Client: My target is a META domain-containing protein from Rhodobacterales, possibly a single domain of it: MLRMTLALAILSLPHCGKDETLASYGASGATWQLHSINDQPLGAPVTLQIDGDGKLSGIAPCNSYTATVSVPYPWFEIKDLTATRASCALLEAEGTYFAALLAMTQSEVSGSTLILRTDAGSEMVFKAVE

My starting nanobody is: EVQLVESGGGLVQTGGSLRLSCTASGSLSDFLLVGWYRQVPGTQYELVAGILSGGATLYEDSVKGRFTISRDNAKNTLYLQMNSLKPEDTGMYYCAGGVSTDTRDSWGQGTQVTVSS

Predicted structure:
Amino acid sequence: MLRMTLALAILSLPHCGKDETLASYGASGATWQLHSINDQPLGAPVTLQIDGDGKLSGIAPCNSYTATVSVPYPWFEIKDLTATRASCALLEAEGTYFAALLAMTQSEVSGSTLILRTDAGSEMVFKAVE
Amino acid sequence: EVQLVESGGGLVQTGGSLRLSCTASGSLSDFLLVGWYRQVPGTQYELVAGILSGGATLYEDSVKGRFTISRDNAKNTLYLQMNSLKPEDTGMYYCAGGVSTDTRDSWGQGTQVTVSS
Repeated sequence: MLRMTLALAILSLPHCGKDETLASYGASGATWQLHSINDQPLGAPVTLQIDGDGKLSGIAPCNSYTATVSVPYPWFEIKDLTATRASCALLEAEGTYFAALLAMTQSEVSGSTLILRTDAGSEMVFKAVE
Repeated sequence: EVQLVESGGGLVQTGGSLRLSCTASGSLSDFLLVGWYRQVPGTQYELVAGILSGGATLYEDSVKGRFTISRDNAKNTLYLQMNSLKPEDTGMYYCAGGVSTDTRDSWGQGTQVTVSS
């Protein structure tokens, strides 16, 4: 989860400027609703929004959350995931969502579909909510 | 404000096992992420294993399948079962927790794990 390799990217120079994020490649302006993790529904509603500064926010099954996208499109990596601390019956599903999100390394946005992937082929699929 | 105290480190042969414990002065549920960190050569600290507040576990790839993190909320204690130890697992292991995934608002003093060949 803490991807200690972040320090290694410094020599590649940061290109996580506003123009290089998922937001700049079509993800901003929509609310993304989680459709599936590895082709299975989570069983609870989840949203994800990305603003033009690379800030992620959304509603997880029990809590609201924020994070920062730390790498340029089409890569994906979040840092500083922070959530409110409500406890509800869906907290286990929320943990599943956060663990999946923290593992993702690649992103693809095409029209109303946002897909996050790992190198091993795990996927999270989101659909835009108009 | 939450104090963390590690124990259970020691010297063990390759292939052996150790169980680390981390006792907290307050509730482990106060953290979004609590886990075990070790120093990677070159001065960086890396999450070895962690538990998110919802119970989901996270593992570094190199320890997956060999290490198991768990917690006992009644005792405010976090555990790391380390099996099939290798010399490259040698290091100082720290228990730490934070209110975000990238903060470590409380740290322990560390416990040394040394794996001999």

How does it sit?

Consultant: All structures and binding effects here are predicted by computation, not measured in a laboratory. Numbering runs sequentially along each chain, without an antibody scheme.

In CDR1, binder D30 forms a salt bridge and a backbone hydrogen bond with target R85, while binder L32 rests against target L81 and T82. CDR2 covers a helix, with binder L52 on target F98, A99 and L102, binder A56 on target G95, and binder L58 on target A99. CDR3 follows a target loop: binder S100 touches target T82, binder T101 pairs backbones with target L81, and binder D102 lies against target K79 and the like-charged D80.

Client: What does replacing S with I at position 100 do to binding?

Consultant: It is predicted to impair binding severely. Binder S100 fits against target T82, but with isoleucine no reliable pose emerges. A larger, branched side chain may crowd this loop. The starting sequence remains our working design.

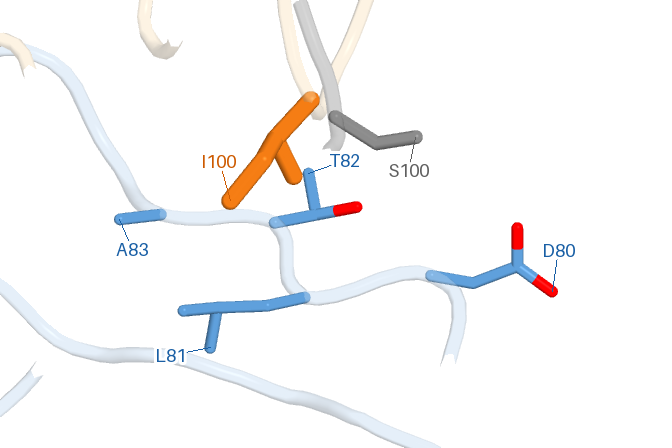
S to I at binder position 100, overlaid on the earlier pose near target D80 to A83, with the old side chain gray, the new one orange and target residues blue. Only one of the repeated predictions is pictured each time, with dashes for its possible hydrogen bonds; the description keeps to bonds found in a majority of the models.

Client: Could F to G at position 31 weaken the interaction?

Consultant: Yes, it likely weakens it greatly, so we keep F31. It only grazes target R85, yet the glycine variant finds no convincing pose. That contact hardly explains the loss; perhaps the ring supports the shape of CDR1.

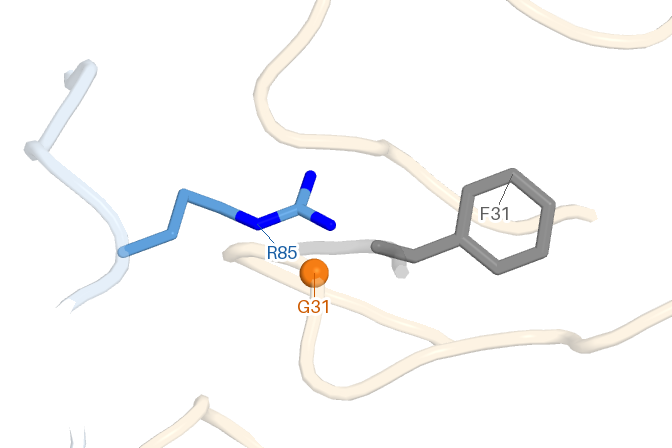
F to G at binder position 31, overlaid on the earlier pose beside target R85.

Client: Take S to N at position 53 with R to P at position 104. Does that retain, exceed or fall short of the working design's binding?

Consultant: It is predicted to exceed it and becomes the working design. Binder S53 just brushes target L91, whereas asparagine packs against it. Position 104 makes no lasting contact either way. Binder V99 gains a backbone hydrogen bond with target A83, and binder S100 bonds to target D80, though binder T101 leaves target L102. Neither replacement can take the credit alone.

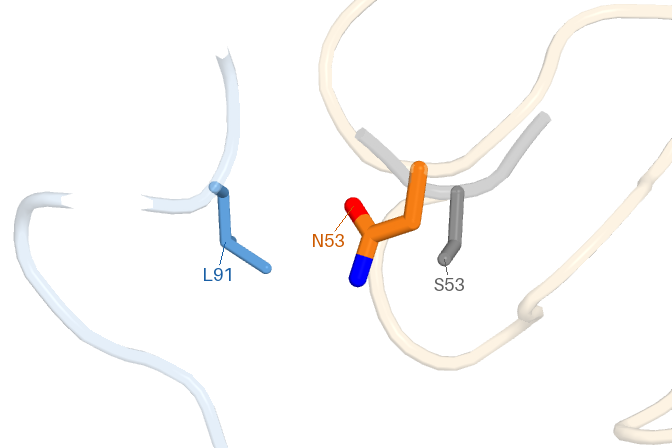
S to N at binder position 53, beside target L91.

Client: Can a variant with L to M at position 52 out-bind the working design?

Consultant: No, it is expected to fall short, so leucine stays. Binder L52 covers target F98 and A99, while methionine keeps only F98, and binder S100 loses its bond to target D80. Branched leucine probably fits this hydrophobic patch better.

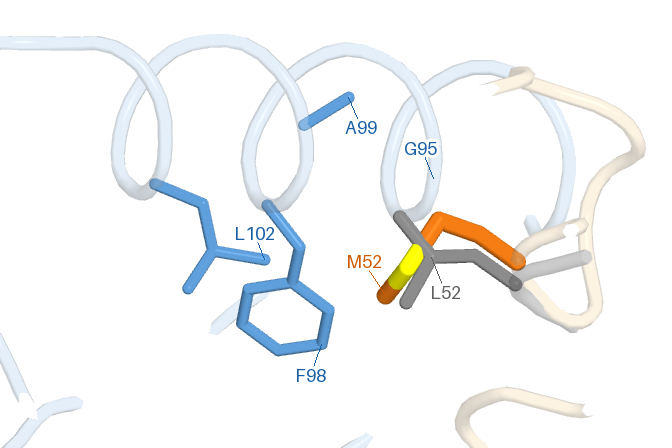
L to M at binder position 52, near target G95, F98, A99 and L102.

Client: Does N to S at position 53, with D to K at position 102, reduce affinity?

Consultant: Yes, predicted affinity drops sharply, and we keep neither. Binder K102 makes a salt bridge with target D80, but gives up the aspartate's contact with target K79 and its bond to the D80 backbone. Binder S53 also loosens the contact with target L91. The blame cannot be divided, but the new charge pair does not rescue the variant.

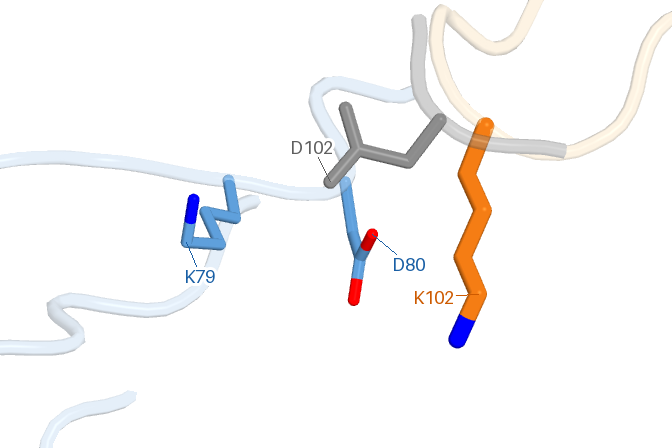
D to K at binder position 102, beside target K79 and D80.

Client: Does L to T at position 32, with T to S at position 103, make the binder stickier?

Consultant: No, it is modelled as less sticky, so both are dropped. Binder L32 spans target L81, T82, A83 and F98, while threonine only skims L81 and A83. Binder S103 gains a hydrogen bond to target D80, but binder V99 loses its backbone bond to target A83. Lost packing is a plausible cause, though this round cannot isolate it.

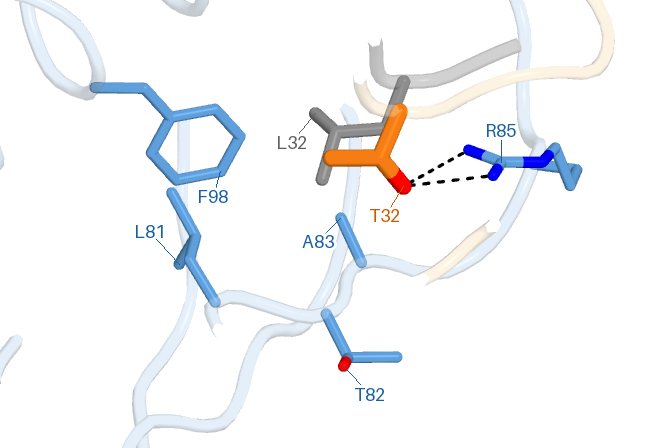
L to T at binder position 32, near target L81, T82, A83, R85 and F98.

Client: What does A to I at position 56 do to binding?

Consultant: It leaves predicted binding about unchanged, and alanine stays. Both side chains rest on target G95, so the extra bulk finds no new partner.

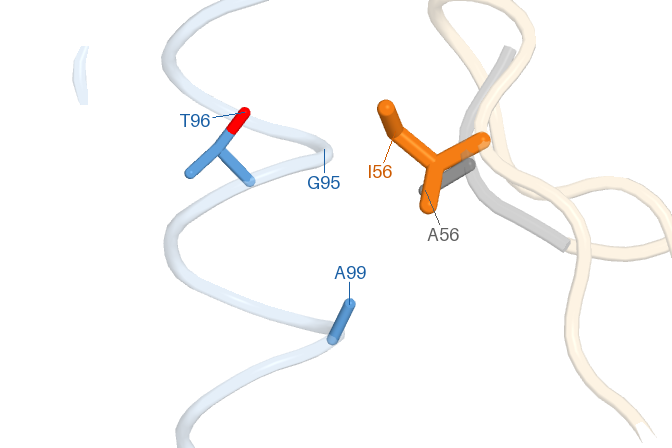
A to I at binder position 56, near target G95, T96 and A99.

Client: Could A to N at position 56 weaken the interaction?

Consultant: Unlikely; it should stay similar. Asparagine reaches target A99 as well as G95, and binder N53 gains a hydrogen bond to target E94. These additions bring no clear predicted benefit, so the working design stands.

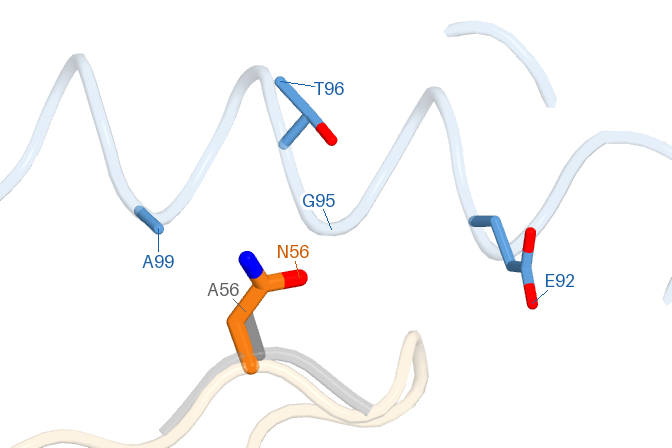
A to N at binder position 56, near target E92, G95, T96 and A99.

Client: With D to P at position 102, is the working design's binding retained, exceeded or missed?

Consultant: The prediction falls short, so we keep aspartate. Binder D102 lies against target K79 and D80 and bonds to the D80 backbone. The proline variant docks differently, with position 102 against target I59, C62 and N63. Proline lacks a backbone NH and restricts loop shape, either of which could disfavor the original pose.

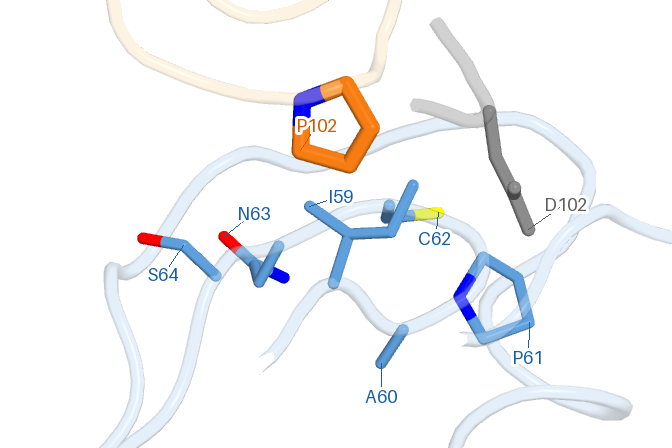
D to P at binder position 102, with the old binder overlaid on the new pose near target I59 to S64.

Client: Can L to G at position 32 out-bind the working design?

Consultant: No, it is predicted to fall far short and is set aside. Glycine gives up the packing against target L81, T82, A83 and F98, leaving a faint touch on R85. Binder V99 loses its backbone bond to target A83, and binder D105 its salt bridge with target R85. The leucine seems to anchor its neighbors too.

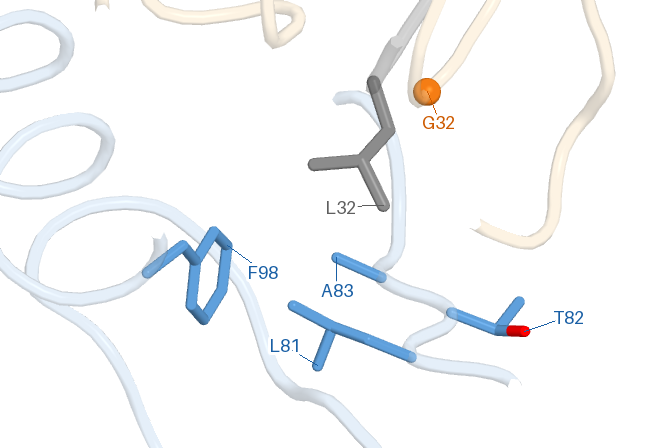
L to G at binder position 32, near target L81, T82, A83 and F98.

Client: Does G to S at position 55 reduce affinity?

Consultant: No, it raises predicted affinity, and we carry it forward. Glycine has no stable contact, and serine only brushes target E92 and G95. More happens nearby: binder N53 trades packing on target L91 for hydrogen bonds to its backbone and to target R85, and binder L32 reaches R85 too. Binder D30 and S100 each lose a hydrogen bond. Serine may help indirectly by settling CDR2.

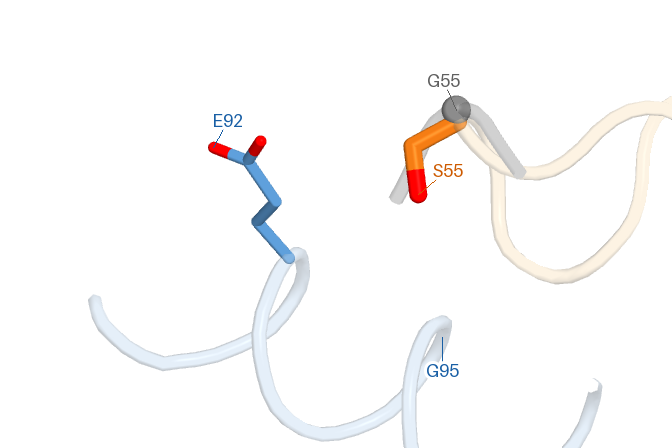
G to S at binder position 55, near target E92 and G95.

Client: Does A to I at position 56 make this working design stickier?

Consultant: Yes, it is predicted to be stickier and is kept. With binder S55 present, alanine only grazes target G95 and A99, while isoleucine packs against G95. Glycine leaves room on a helix surface that a larger side chain can fill. The same replacement was neutral earlier, so its value appears to depend on its neighbor.

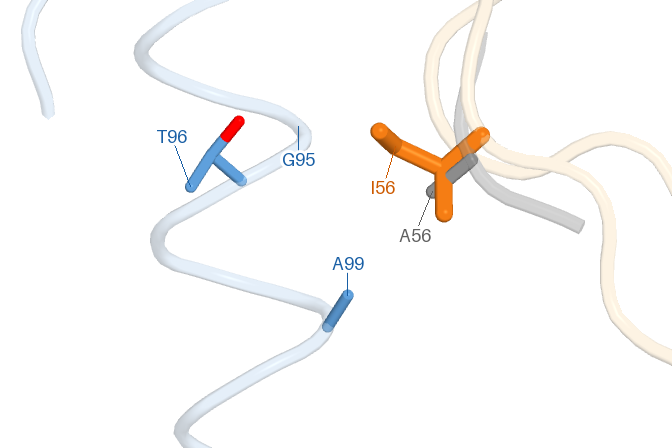
A to I at binder position 56 in the S55 design, near target G95, T96 and A99.

Client: What does I to S at position 56, with T to H at position 103, do to binding?

Consultant: The pair impairs predicted binding and is discarded. Binder S56 swaps packing on target G95 for a hydrogen bond to its backbone, and binder H103 bonds to target D80, which threonine hardly reaches. The new bonds may not repay the lost packing, but the two effects cannot be separated.

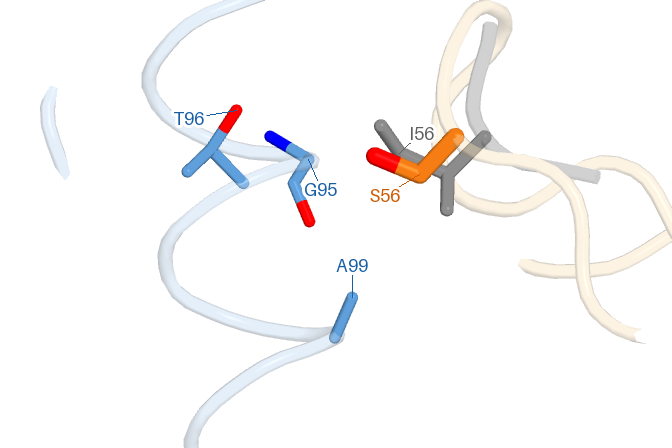
I to S at binder position 56, near target G95, T96 and A99.

Client: Could N to T at position 53 weaken the interaction?

Consultant: Unlikely; it should stay similar, and asparagine remains. Binder N53 bonds to target R85, E94 and the L91 backbone, and packs against E94, G95 and F98. Threonine keeps only the F98 contact. However, binder D30 regains its backbone bond to target R85 and binder T101 returns to target L102, which may compensate.

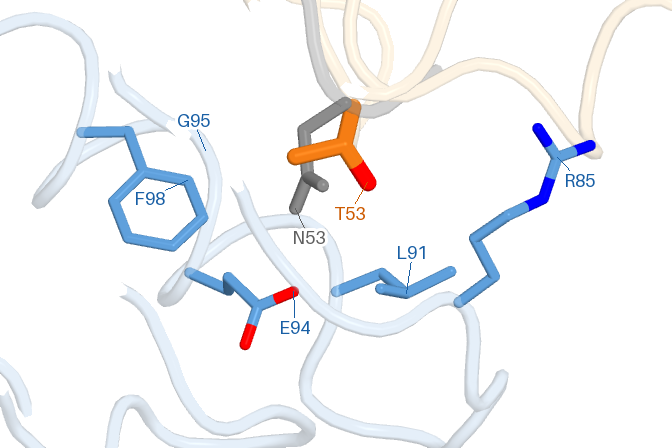
N to T at binder position 53, near target R85, L91, E94, G95 and F98.

Client: Does S to N at position 29 retain, exceed or fall short of the working design's binding?

Consultant: It is expected to retain it, so serine stays. Either residue makes only glancing contact with target R85, as suits a position at the rim.

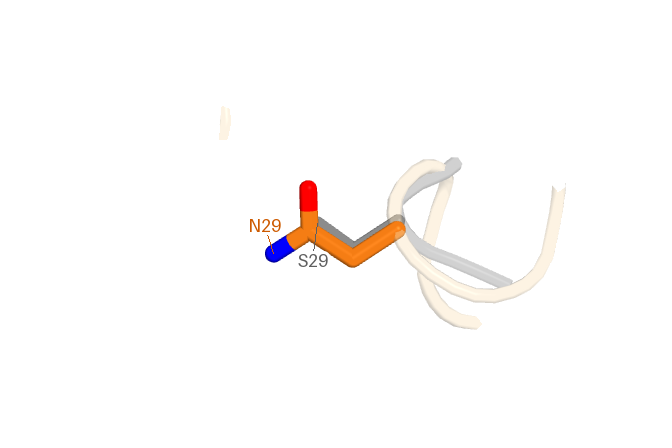
S to N at binder position 29, with no target residue close enough to draw.

Client: Can L to I at position 32, with S to E at position 100, out-bind the working design?

Consultant: No, it is predicted to fall far short, and neither is kept. Binder L32 contacts target L81, T82, A83, R85 and F98, and binder S100 lightly touches target D80 to T82. The variant has no dependable pose. Isoleucine's different branching may fit poorly, or glutamate may crowd the loop and repel target D80.

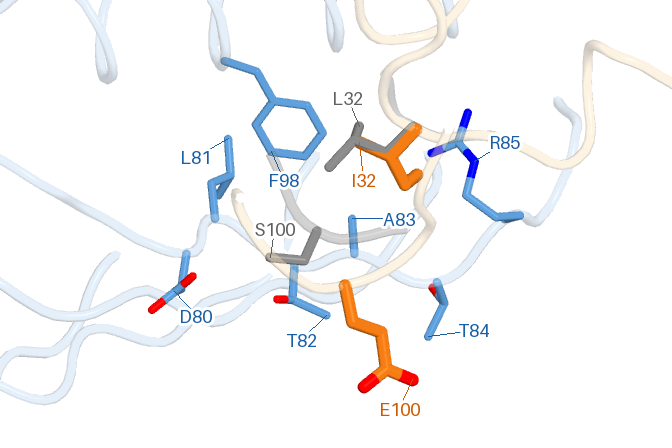
L to I at binder position 32 and S to E at position 100, overlaid on the earlier pose near target D80 to R85 and F98.

Client: Does L to M at position 32 reduce affinity?

Consultant: Yes, predicted affinity falls steeply, so leucine stays. Methionine keeps target L81, A83 and F98 but loses T82 and R85, and the pose shifts. Binder S55 and I56 gain contacts, while binder N53 loses its hold on target L91, E94 and G95. Shape seems to matter here as well as hydrophobicity.

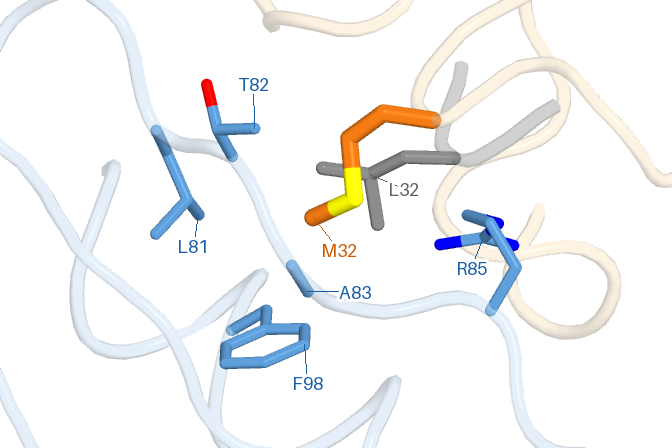
L to M at binder position 32, near target L81, T82, A83, R85 and F98.

Client: Which design is best overall?

Consultant: The one carrying S to N at position 53, G to S at 55, A to I at 56 and R to P at 104. It is predicted to bind far better than the start, with a confidently modelled interface: EVQLVESGGGLVQTGGSLRLSCTASGSLSDFLLVGWYRQVPGTQYELVAGILNGSITLYEDSVKGRFTISRDNAKNTLYLQMNSLKPEDTGMYYCAGGVSTDTPDSWGQGTQVTVSS

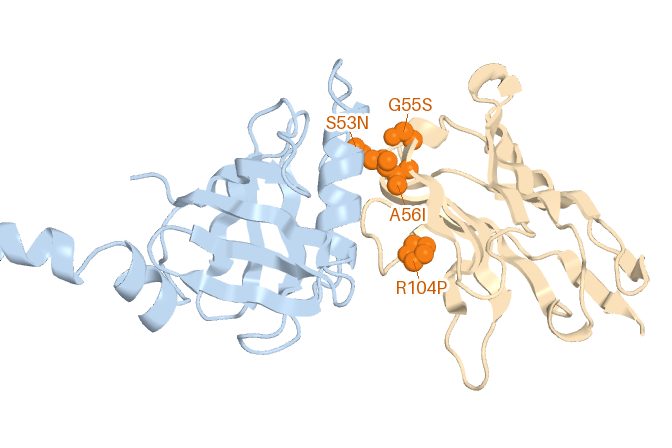
The final complex, with the target pale blue, the binder pale orange and the side chains that differ from the start as orange spheres.

Client: What does this target want from a binder?

Consultant: The predictions favor leucine at binder position 32, bridging the target's L81 to R85 loop and F98, and another at 52, covering target F98, A99 and L102. Along the helix they favor binder S55 with a bulky hydrophobic I56 over target G95. Binder position 53 accepts polar asparagine or threonine.

In CDR3, they favor backbone pairing of binder V99 and T101 with target A83 and L81, a small serine at 100, and aspartate at 102 despite the nearby target D80. Binder P104 belongs to the best design, though its own contribution is unresolved.

They disfavor glycine at binder position 31, shrinking or reshaping the two leucines, bulk at 100 and proline at 102. An added hydrogen bond or salt bridge is no assurance of better predicted binding, especially when packing is lost alongside it.